Designing a minibinder against a Planctomycetaceae protein

The target is a carboxypeptidase regulatory-like domain-containing protein from Planctomycetaceae, possibly just one domain of it.

Target sequence: MYLMSRQFCFMAIMLGASLCLPACSQQTGPERFRVSGTVTYEGEPVPAGSISFEPDSSKGNSGPGTLVEIHDGKFDTGTRKGVIEGAMIARIIGYDGVKLPESDLGKTIFPQKSVSLELPAEDSTQDIELTADK

Starting binder sequence: QDFIPMTTDDGVAIQIRAKNGAIVQIFLKNGKPIKARVFDKKGFSLKTYKVKSKKFKEMLKENHKNFSDEAKKKLEEILGVDFSKFQ

Here is the predicted structure of the unmutated complex.
């Protein structure tokens, strides 16, 4: 009888259809959070520079990094180009901001500094105070 | 890893760490490489290049031994250079 095969096929369908509905998210990668704040060296605002927020793999973090520019001692990743949460190494390079032919940021004012951070799963302010000893 | 993708205000940069501790950042705009920033090990020396310039190609040629094979493959993919032609 042909009717018995229809009942068997009907019972198998429901598991395959439910997999697609939760996947209607607009997310295109790990969630990122705005990080803003200040950068000083020996108490003075860093005129120009960059911060590389790199996931600290030695503490189990992984993912993309974020590069943000320092302007007049301030940085702001904005909401569109945020930073992932977790353990980070922030590598800071500072310059005097006096443009040169082979350097668009000028001359460095300190050797590269590294700061360990733990970034929360939310927008945050990170005020970075650098010294000659560190 | 010898390279890290870095989100930037205008898109992405590929940061590459050379064996000698130097850092190369290749900035992309609309998926195309436009400039490079090159730092020495301690971040004291910054040079900025247009990626299509002779000076940048000379820098790559003079320093190719400082890149790992993985880093060289990534640079070839991004820049369209051929490191096998360097001696």
């Amino acid at each position: 009888m042909y009717l018995m095969s229809r009942q068997f096929c009907f019972m198998a369908i429901m598991l395959g259809a439910s997999l697609c509905l939760p996947a209607c998210s607009q997310q295109t990668g790990p969630e990122r959070f705005r990080v803003s704040g200040t950068v000083t060296y020996e108490g003075e605002p860093v005129p120009a520079g960059s911060i590389s927020f790199e996931p600290d793999s030695s503490k189990g973090n992984s993912g993309p990094g974020t590069l943000v520019e320092i302007h007049d001692g301030k940085f702001d990743t904005g909401t569109r180009k945020g930073v992932i949460e977790g353990a980070m190494i922030a590598r800071i390079i500072g310059y005097d901001g006096v443009k040169l032919p082979e350097s668009d940021l000028g001359k460095t004012i300190f050797p590269q500094k590294s700061v360990s951070l733990e970034l929360p799963a939310e927008d945050s302010t990170q005020d970075i105070e650098l010294t000659a000893d560190k | 890893q010898d390279f890290i993708p870095m989100t930037t205000d205008d898109g992405v940069a590929i940061q590459i760490r050379a064996k000698n501790g130097a850092i190369v950042q290749i900035f992309l705009k609309n998926g195309k490489p436009i400039k490079a920033r090159v730092f020495d090990k301690k971040g004291f020396s910054l040079k900025t290049y247009k990626v299509k310039s002779k000076k940048f190609k000379e820098m790559l040629k003079e320093n190719h031994k400082n890149f790992s094979d993985e880093a060289k493959k990534k640079l070839e993919e991004i820049l369209g250079v051929d490191f096998s032609k360097f001696q």

All structures and binding effects here are computed, and none has been measured.

The first mutant, Lys47Phe, is predicted to leave binding about the same. Lysine and phenylalanine alike only graze the target's Glu102, so the new ring finds little surface to bury. The starting design remains the parent sequence, the one each mutant is built from and compared with.

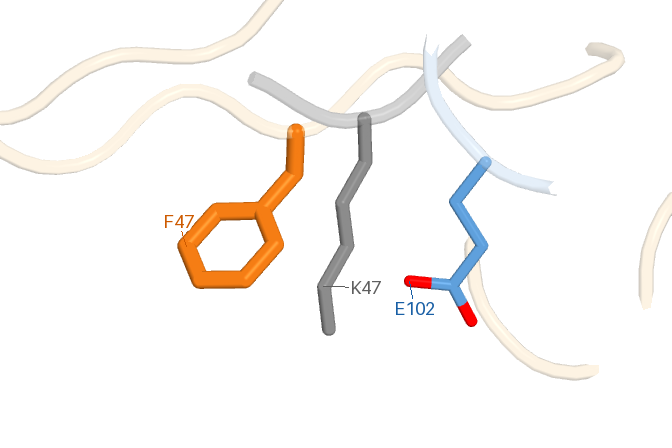
Lys47Phe near the target's Glu102, with the old side chain in gray, the new one in orange and target residues in blue. These views use one predicted model apiece and draw its polar contacts as dashes; the description keeps to bonds found in a majority of the models.

Gln25Ile is predicted to diminish binding. The glutamine brushes the target's Ser52 and Leu67, while the shorter, branched isoleucine makes no lasting contact. So small a loss explains the result only in part.

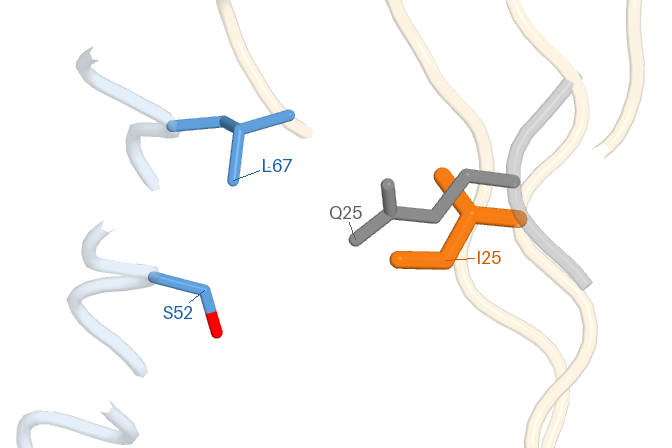
Gln25Ile with the target's Ser52 and Leu67.

With Asp9Pro + Arg37Ala, predicted binding hardly moves. Position 9 trades a backbone hydrogen bond to the target's Arg80 for one to Lys81, and the proline rests against Leu67 and Glu69. Alanine gives up Arg37's salt bridge to the target's Glu69. Gain and loss may cancel, and neither change is kept.

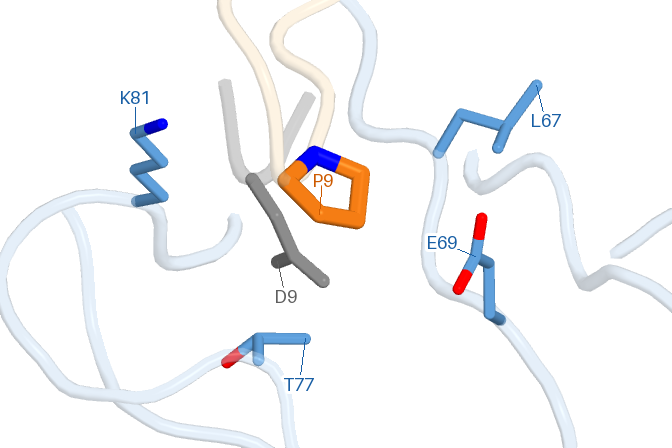
Asp9Pro with the target's Leu67, Glu69 and Lys81.

Lys42Ile + Phe44Val also has little effect on predicted binding. In this binder loop, position 42 loses its backbone hydrogen bond to the target's Gln112. The valine no longer reaches the target's Phe110 but still meets Pro111, which may be enough.

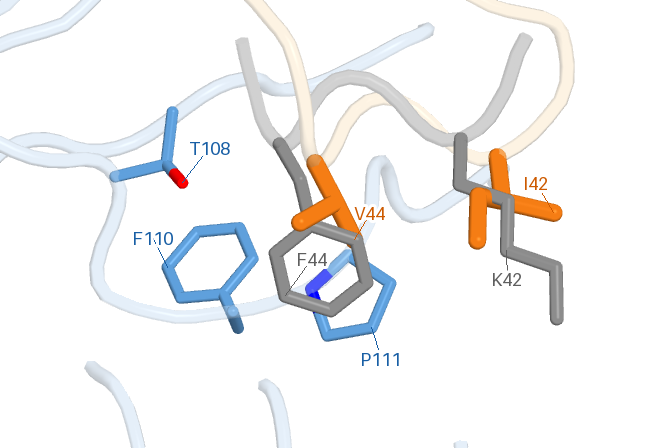
Lys42Ile + Phe44Val with the target's Thr108, Phe110 and Pro111.

Arg37Glu is predicted to diminish binding. A hydrogen bond to the target's Tyr95 replaces the salt bridge to Glu69. The change puts a negative charge near the target's acidic Glu69 and Asp104, which probably costs more than the new bond returns.

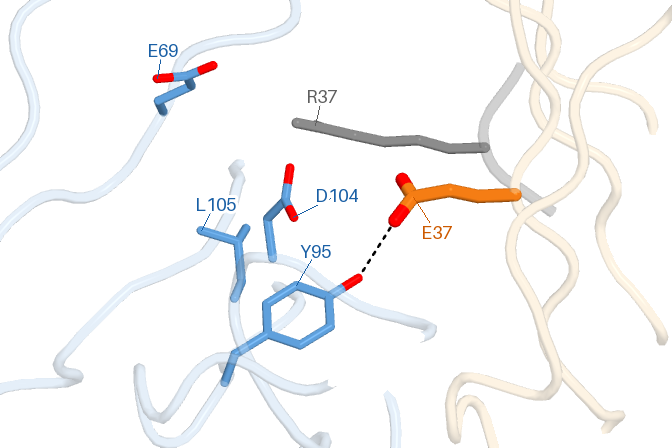
Arg37Glu among the target's Glu69, Tyr95, Asp104 and Leu105.

For Met6Ser + Leu46Met, the prediction is essentially unchanged binding. Serine loses the target's Ser52 but stays against Gly65 and Thr66 and picks up Leu67. The longer methionine at 46 extends from the target's Tyr95 to Ser103 and Leu105, possibly offsetting the smaller side chain at 6. The parent sequence stays as it is.

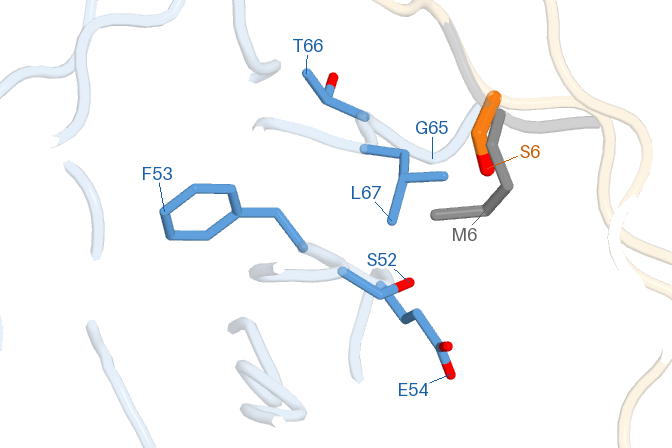
Met6Ser with the target's Ser52, Gly65, Thr66 and Leu67.

Thr7Tyr + Asp9Lys is predicted to boost binding. Position 7, in the binder's first strand, keeps its backbone hydrogen bonds to the target's Gly65 and Leu67. Where threonine hydrogen-bonded to Arg32, the broad tyrosine ring lies against Arg32, Pro64 and Thr66. Position 9 shifts its backbone hydrogen bond from the target's Arg80 to Lys81. The extra packing is a plausible cause, though the two changes cannot be separated here. Both enter the parent sequence.

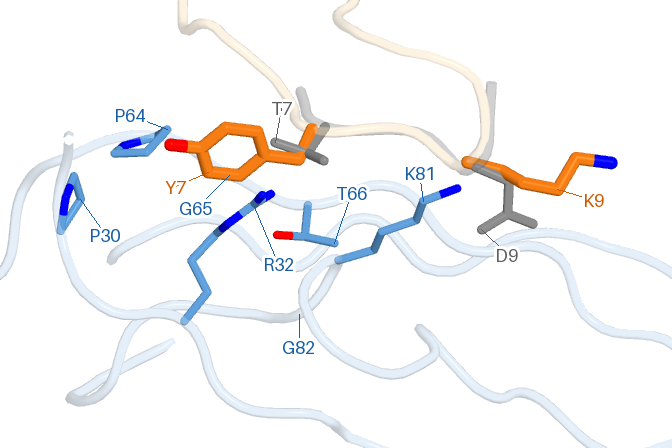
Thr7Tyr + Asp9Lys with the target's Arg32, Pro64, Thr66 and Lys81.

Lys41Glu is predicted to diminish binding. Neither residue at this loop position stays in touch with the target, so the contacts offer no explanation.

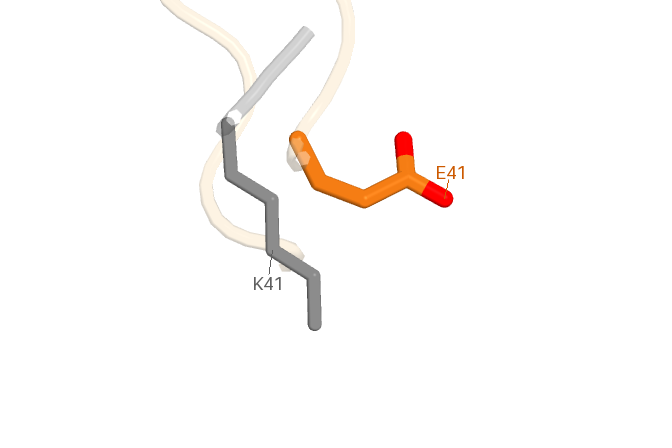
Lys41Glu, with no target residue close enough to draw.

A boost in binding is predicted for Ile4Glu. The isoleucine sat against the target's Glu54, and the glutamate now brings a like charge close to it, which would normally repel. Elsewhere, the binder's Gln25 gains contact with the target's Leu67, Gly43 with Tyr95 and Ser45 with Ser103, while the binder's Pro5 and Met6 lose contacts. The benefit may come from this resettling, since the local chemistry does not account for it. Glu4 is carried forward.

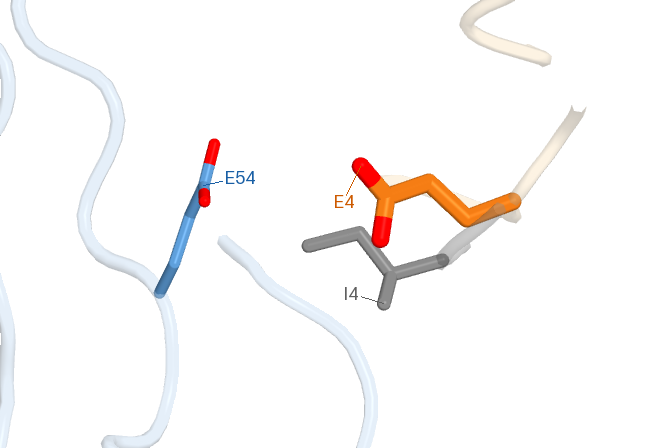
Ile4Glu next to the target's Glu54.

Ser45Asn is predicted to boost binding. The serine touched the target's Ser103, whereas the asparagine merely skims Thr108. However, the binder's Lys35 and Arg37 now both form salt bridges with the target's Asp104, and Met6 regains the target's Ser52. A few other contacts drop away, including a hydrogen bond from the binder's Gly43 to Tyr95. The effect looks indirect, perhaps through the shape of the binder's loop. Asn45 joins the parent sequence.

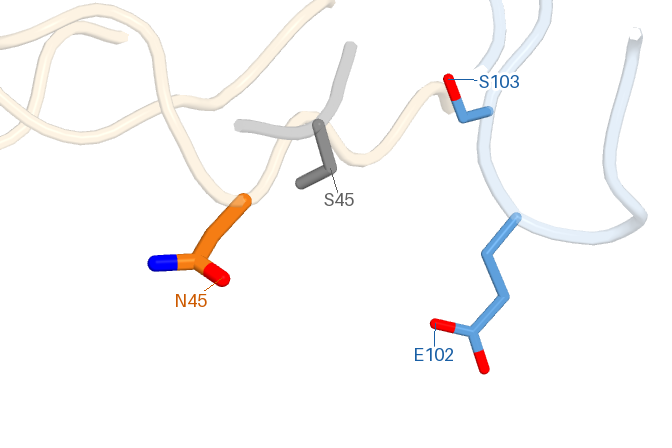
Ser45Asn near the target's Glu102 and Ser103.

Phe44Met makes no real difference to predicted binding, and the phenylalanine stays. Methionine keeps the target's Thr108 and Pro111 and lets go of Phe110. As with valine earlier, a smaller hydrophobic side chain seems to be enough.

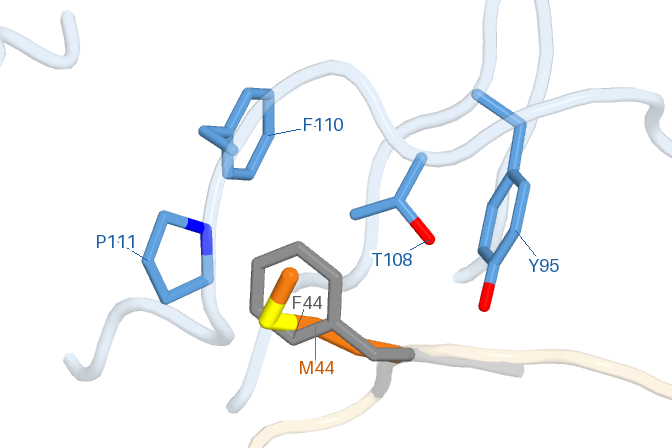
Phe44Met with the target's Thr108, Phe110 and Pro111.

Tyr7Phe is predicted to diminish binding sharply. The ring still meets the target's Arg32 and Pro64, and the strand pairing holds, but contact with Thr66 goes, as does the backbone hydrogen bond from the binder's Lys9 to the target's Lys81. Only a hydroxyl has been removed. It has no clear hydrogen-bond partner on the target, so it may instead help position the ring and the nearby loop.

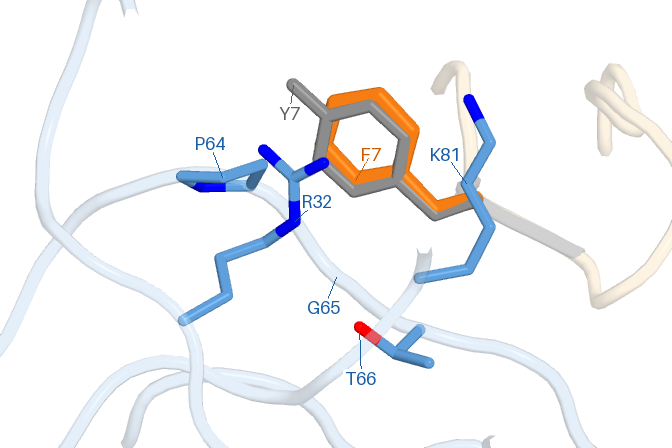
Tyr7Phe with the target's Arg32, Pro64, Thr66 and Lys81.

Ala13Ile is predicted to diminish binding by a wide margin. Isoleucine presses on the target's Leu67, which alanine only just reached. But the binder's Phe27 loses that same leucine, Tyr7 loses Thr66 and Lys9 loses Lys81. The added bulk appears to crowd out contacts that were already there.

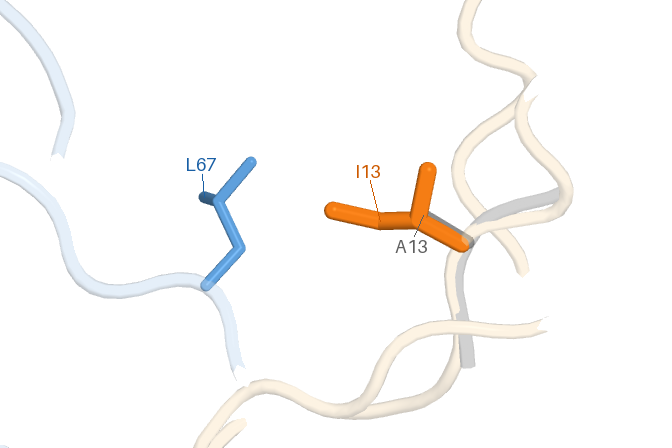
Ala13Ile against the target's Leu67, with the old binder laid onto the new pose.

Predicted binding diminishes with Phe44Trp. Despite its size, tryptophan touches only the target's Thr108 and Pro111, and the Lys9 bond to the target's Lys81 is lost. Methionine and valine also missed Phe110 with no evident penalty, so the likelier problem is that the larger ring fits poorly.

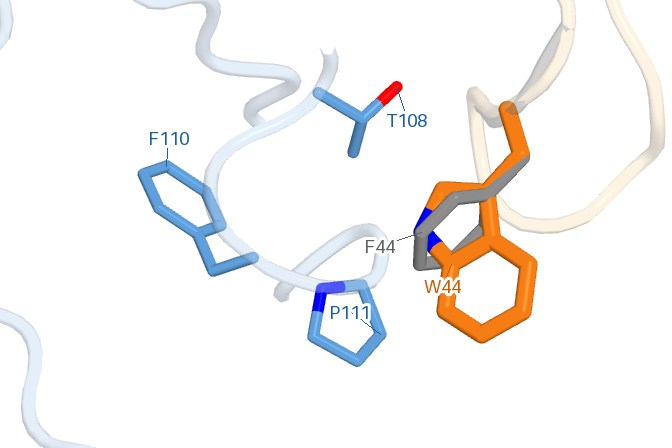
Phe44Trp with the target's Thr108, Phe110 and Pro111.

Tyr7Met + Leu46Ile is predicted to diminish binding greatly. Methionine keeps the strand pairing and the target's Thr66 but leaves Arg32 and Pro64 uncovered. Isoleucine holds only Tyr95, where the parent sequence's leucine by now also reaches the target's Ser103 and Leu105. The salt bridges to Asp104 and the bond to Lys81 vanish too. Either change could be responsible.

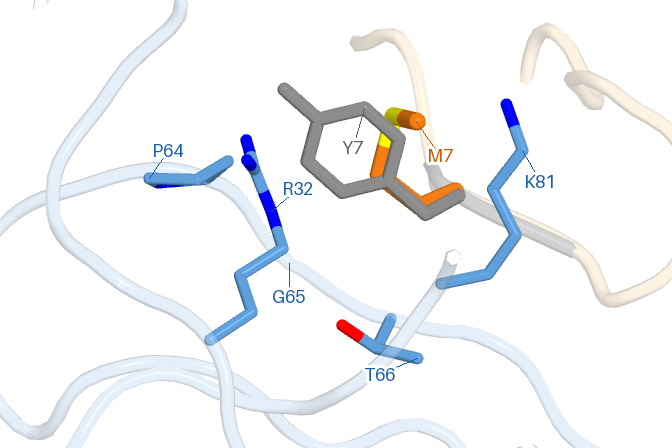
Tyr7Met with the target's Arg32, Pro64 and Thr66.

Met6Tyr is predicted to diminish binding steeply. Methionine lies along the target's Ser52, Gly65 and Leu67. Tyrosine gives up Ser52, adds Thr66 and hydrogen-bonds to Glu54, but the binder's Tyr7 loses Thr66 and Lys9 loses Lys81. Since serine was tolerated here in a double mutant, the ring is probably too bulky for the space between the paired strands.

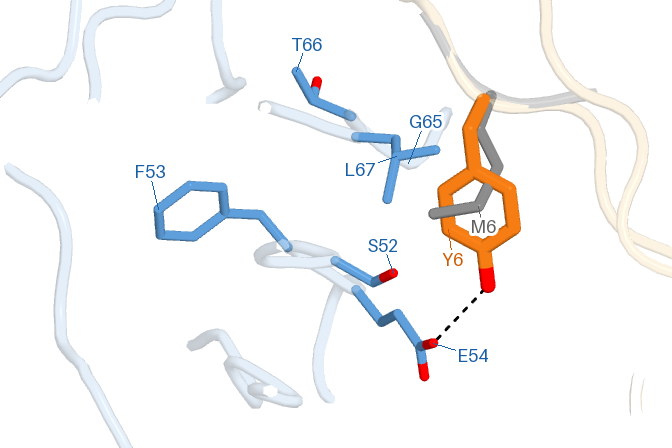
Met6Tyr with the target's Ser52, Glu54, Gly65, Thr66 and Leu67.

With Arg37Leu, binding is predicted to diminish strongly. Arginine bridges to the target's Glu69 and Asp104 and leans on Leu105, while uncharged leucine retains only a faint touch of Leu105. The binder's Lys35 and Thr48 also lose bonds to Asp104, and Lys9 loses Lys81. Positive charge seems to organize this acidic patch. Alanine was tolerated earlier, but that was alongside Asp9Pro and before Arg37 reached Asp104.

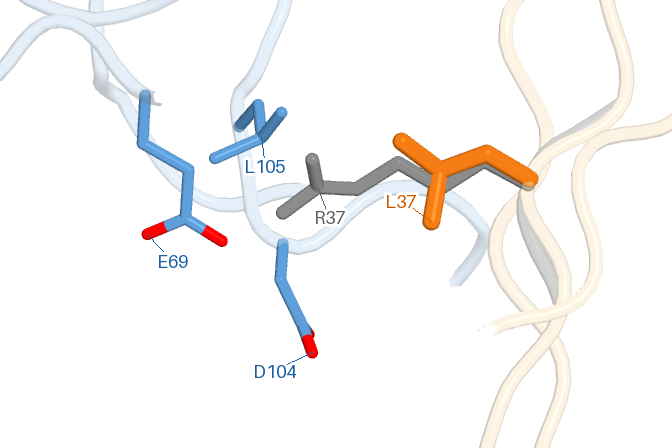
Arg37Leu with the target's Glu69, Asp104 and Leu105.

Met6Ala + Arg37Pro is predicted to diminish binding severely. The modelled complex is too uncertain for new contacts to be read. Alanine removes most of Met6's packing surface, and proline both removes Arg37's charge and tends to break strands, so either may contribute.

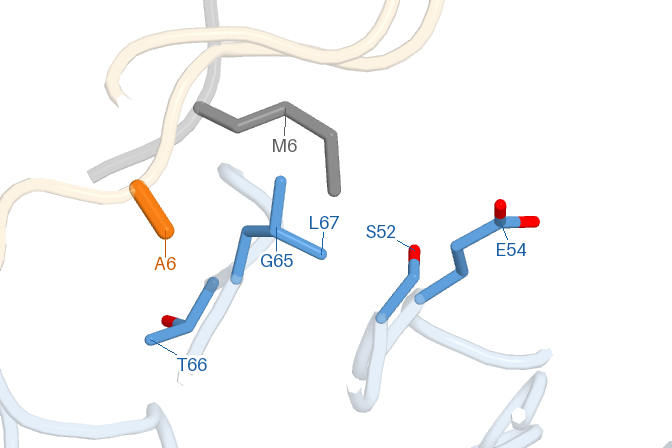
Met6Ala near the target's Ser52, Gly65 and Leu67.

Phe44Ser + Leu46His is predicted to diminish binding substantially. Histidine keeps the leucine's contacts and adds hydrogen bonds to the target's Ser103, Asp104 and Leu105. Serine, though, abandons the target's Phe110 and Pro111 and scarcely reaches Thr108, and the binder's Lys35 loses its salt bridge to Asp104. The new polar bonds apparently cannot replace the hydrophobic packing, although neither change is tested alone.

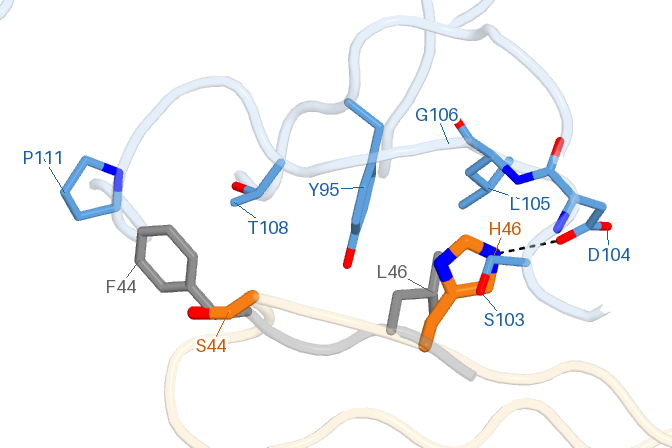
Phe44Ser + Leu46His with the target's Tyr95, Ser103, Asp104, Leu105, Thr108 and Pro111.

The best design is Ile4Glu + Thr7Tyr + Asp9Lys + Ser45Asn. It has a confidently modelled interface and is predicted to bind far better than the starting design.

Final binder sequence: QDFEPMYTKDGVAIQIRAKNGAIVQIFLKNGKPIKARVFDKKGFNLKTYKVKSKKFKEMLKENHKNFSDEAKKKLEEILGVDFSKFQ

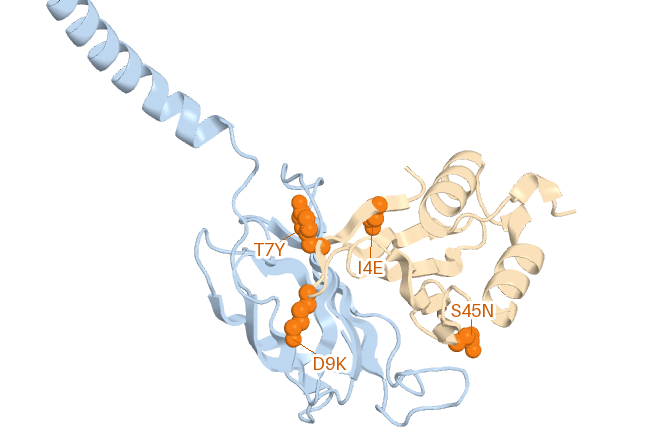
The final complex, with the target in pale blue, the binder in pale orange and the side chains that differ from the start as orange spheres.

The predictions favor a binder whose first strand pairs with the target's Gly65 and Leu67, with tyrosine at position 7 covering Arg32, Pro64 and Thr66. Even phenylalanine is a poor substitute. The backbone bond from the binder's Lys9 to the target's Lys81 disappears in many of the weaker mutants and looks worth preserving. Around the target's Leu67, they favor methionine or perhaps something smaller at binder position 6, and alanine at 13.

The target's Glu69 and Asp104 are best met by positive charge, with arginine at binder position 37 supported by Lys35. Position 44 suits a hydrophobic side chain no larger than phenylalanine against the target's Pro111, and position 46 suits leucine, or possibly methionine, across Tyr95, Ser103 and Leu105. Glu4, Gln25, Lys41 and Asn45 are also favored in the binder, for reasons their own contacts do not settle. The predictions argue against extra bulk at 6, 13 and 44, against acidic or hydrophobic replacements for Arg37, and against gaining one contact at the expense of its neighbors.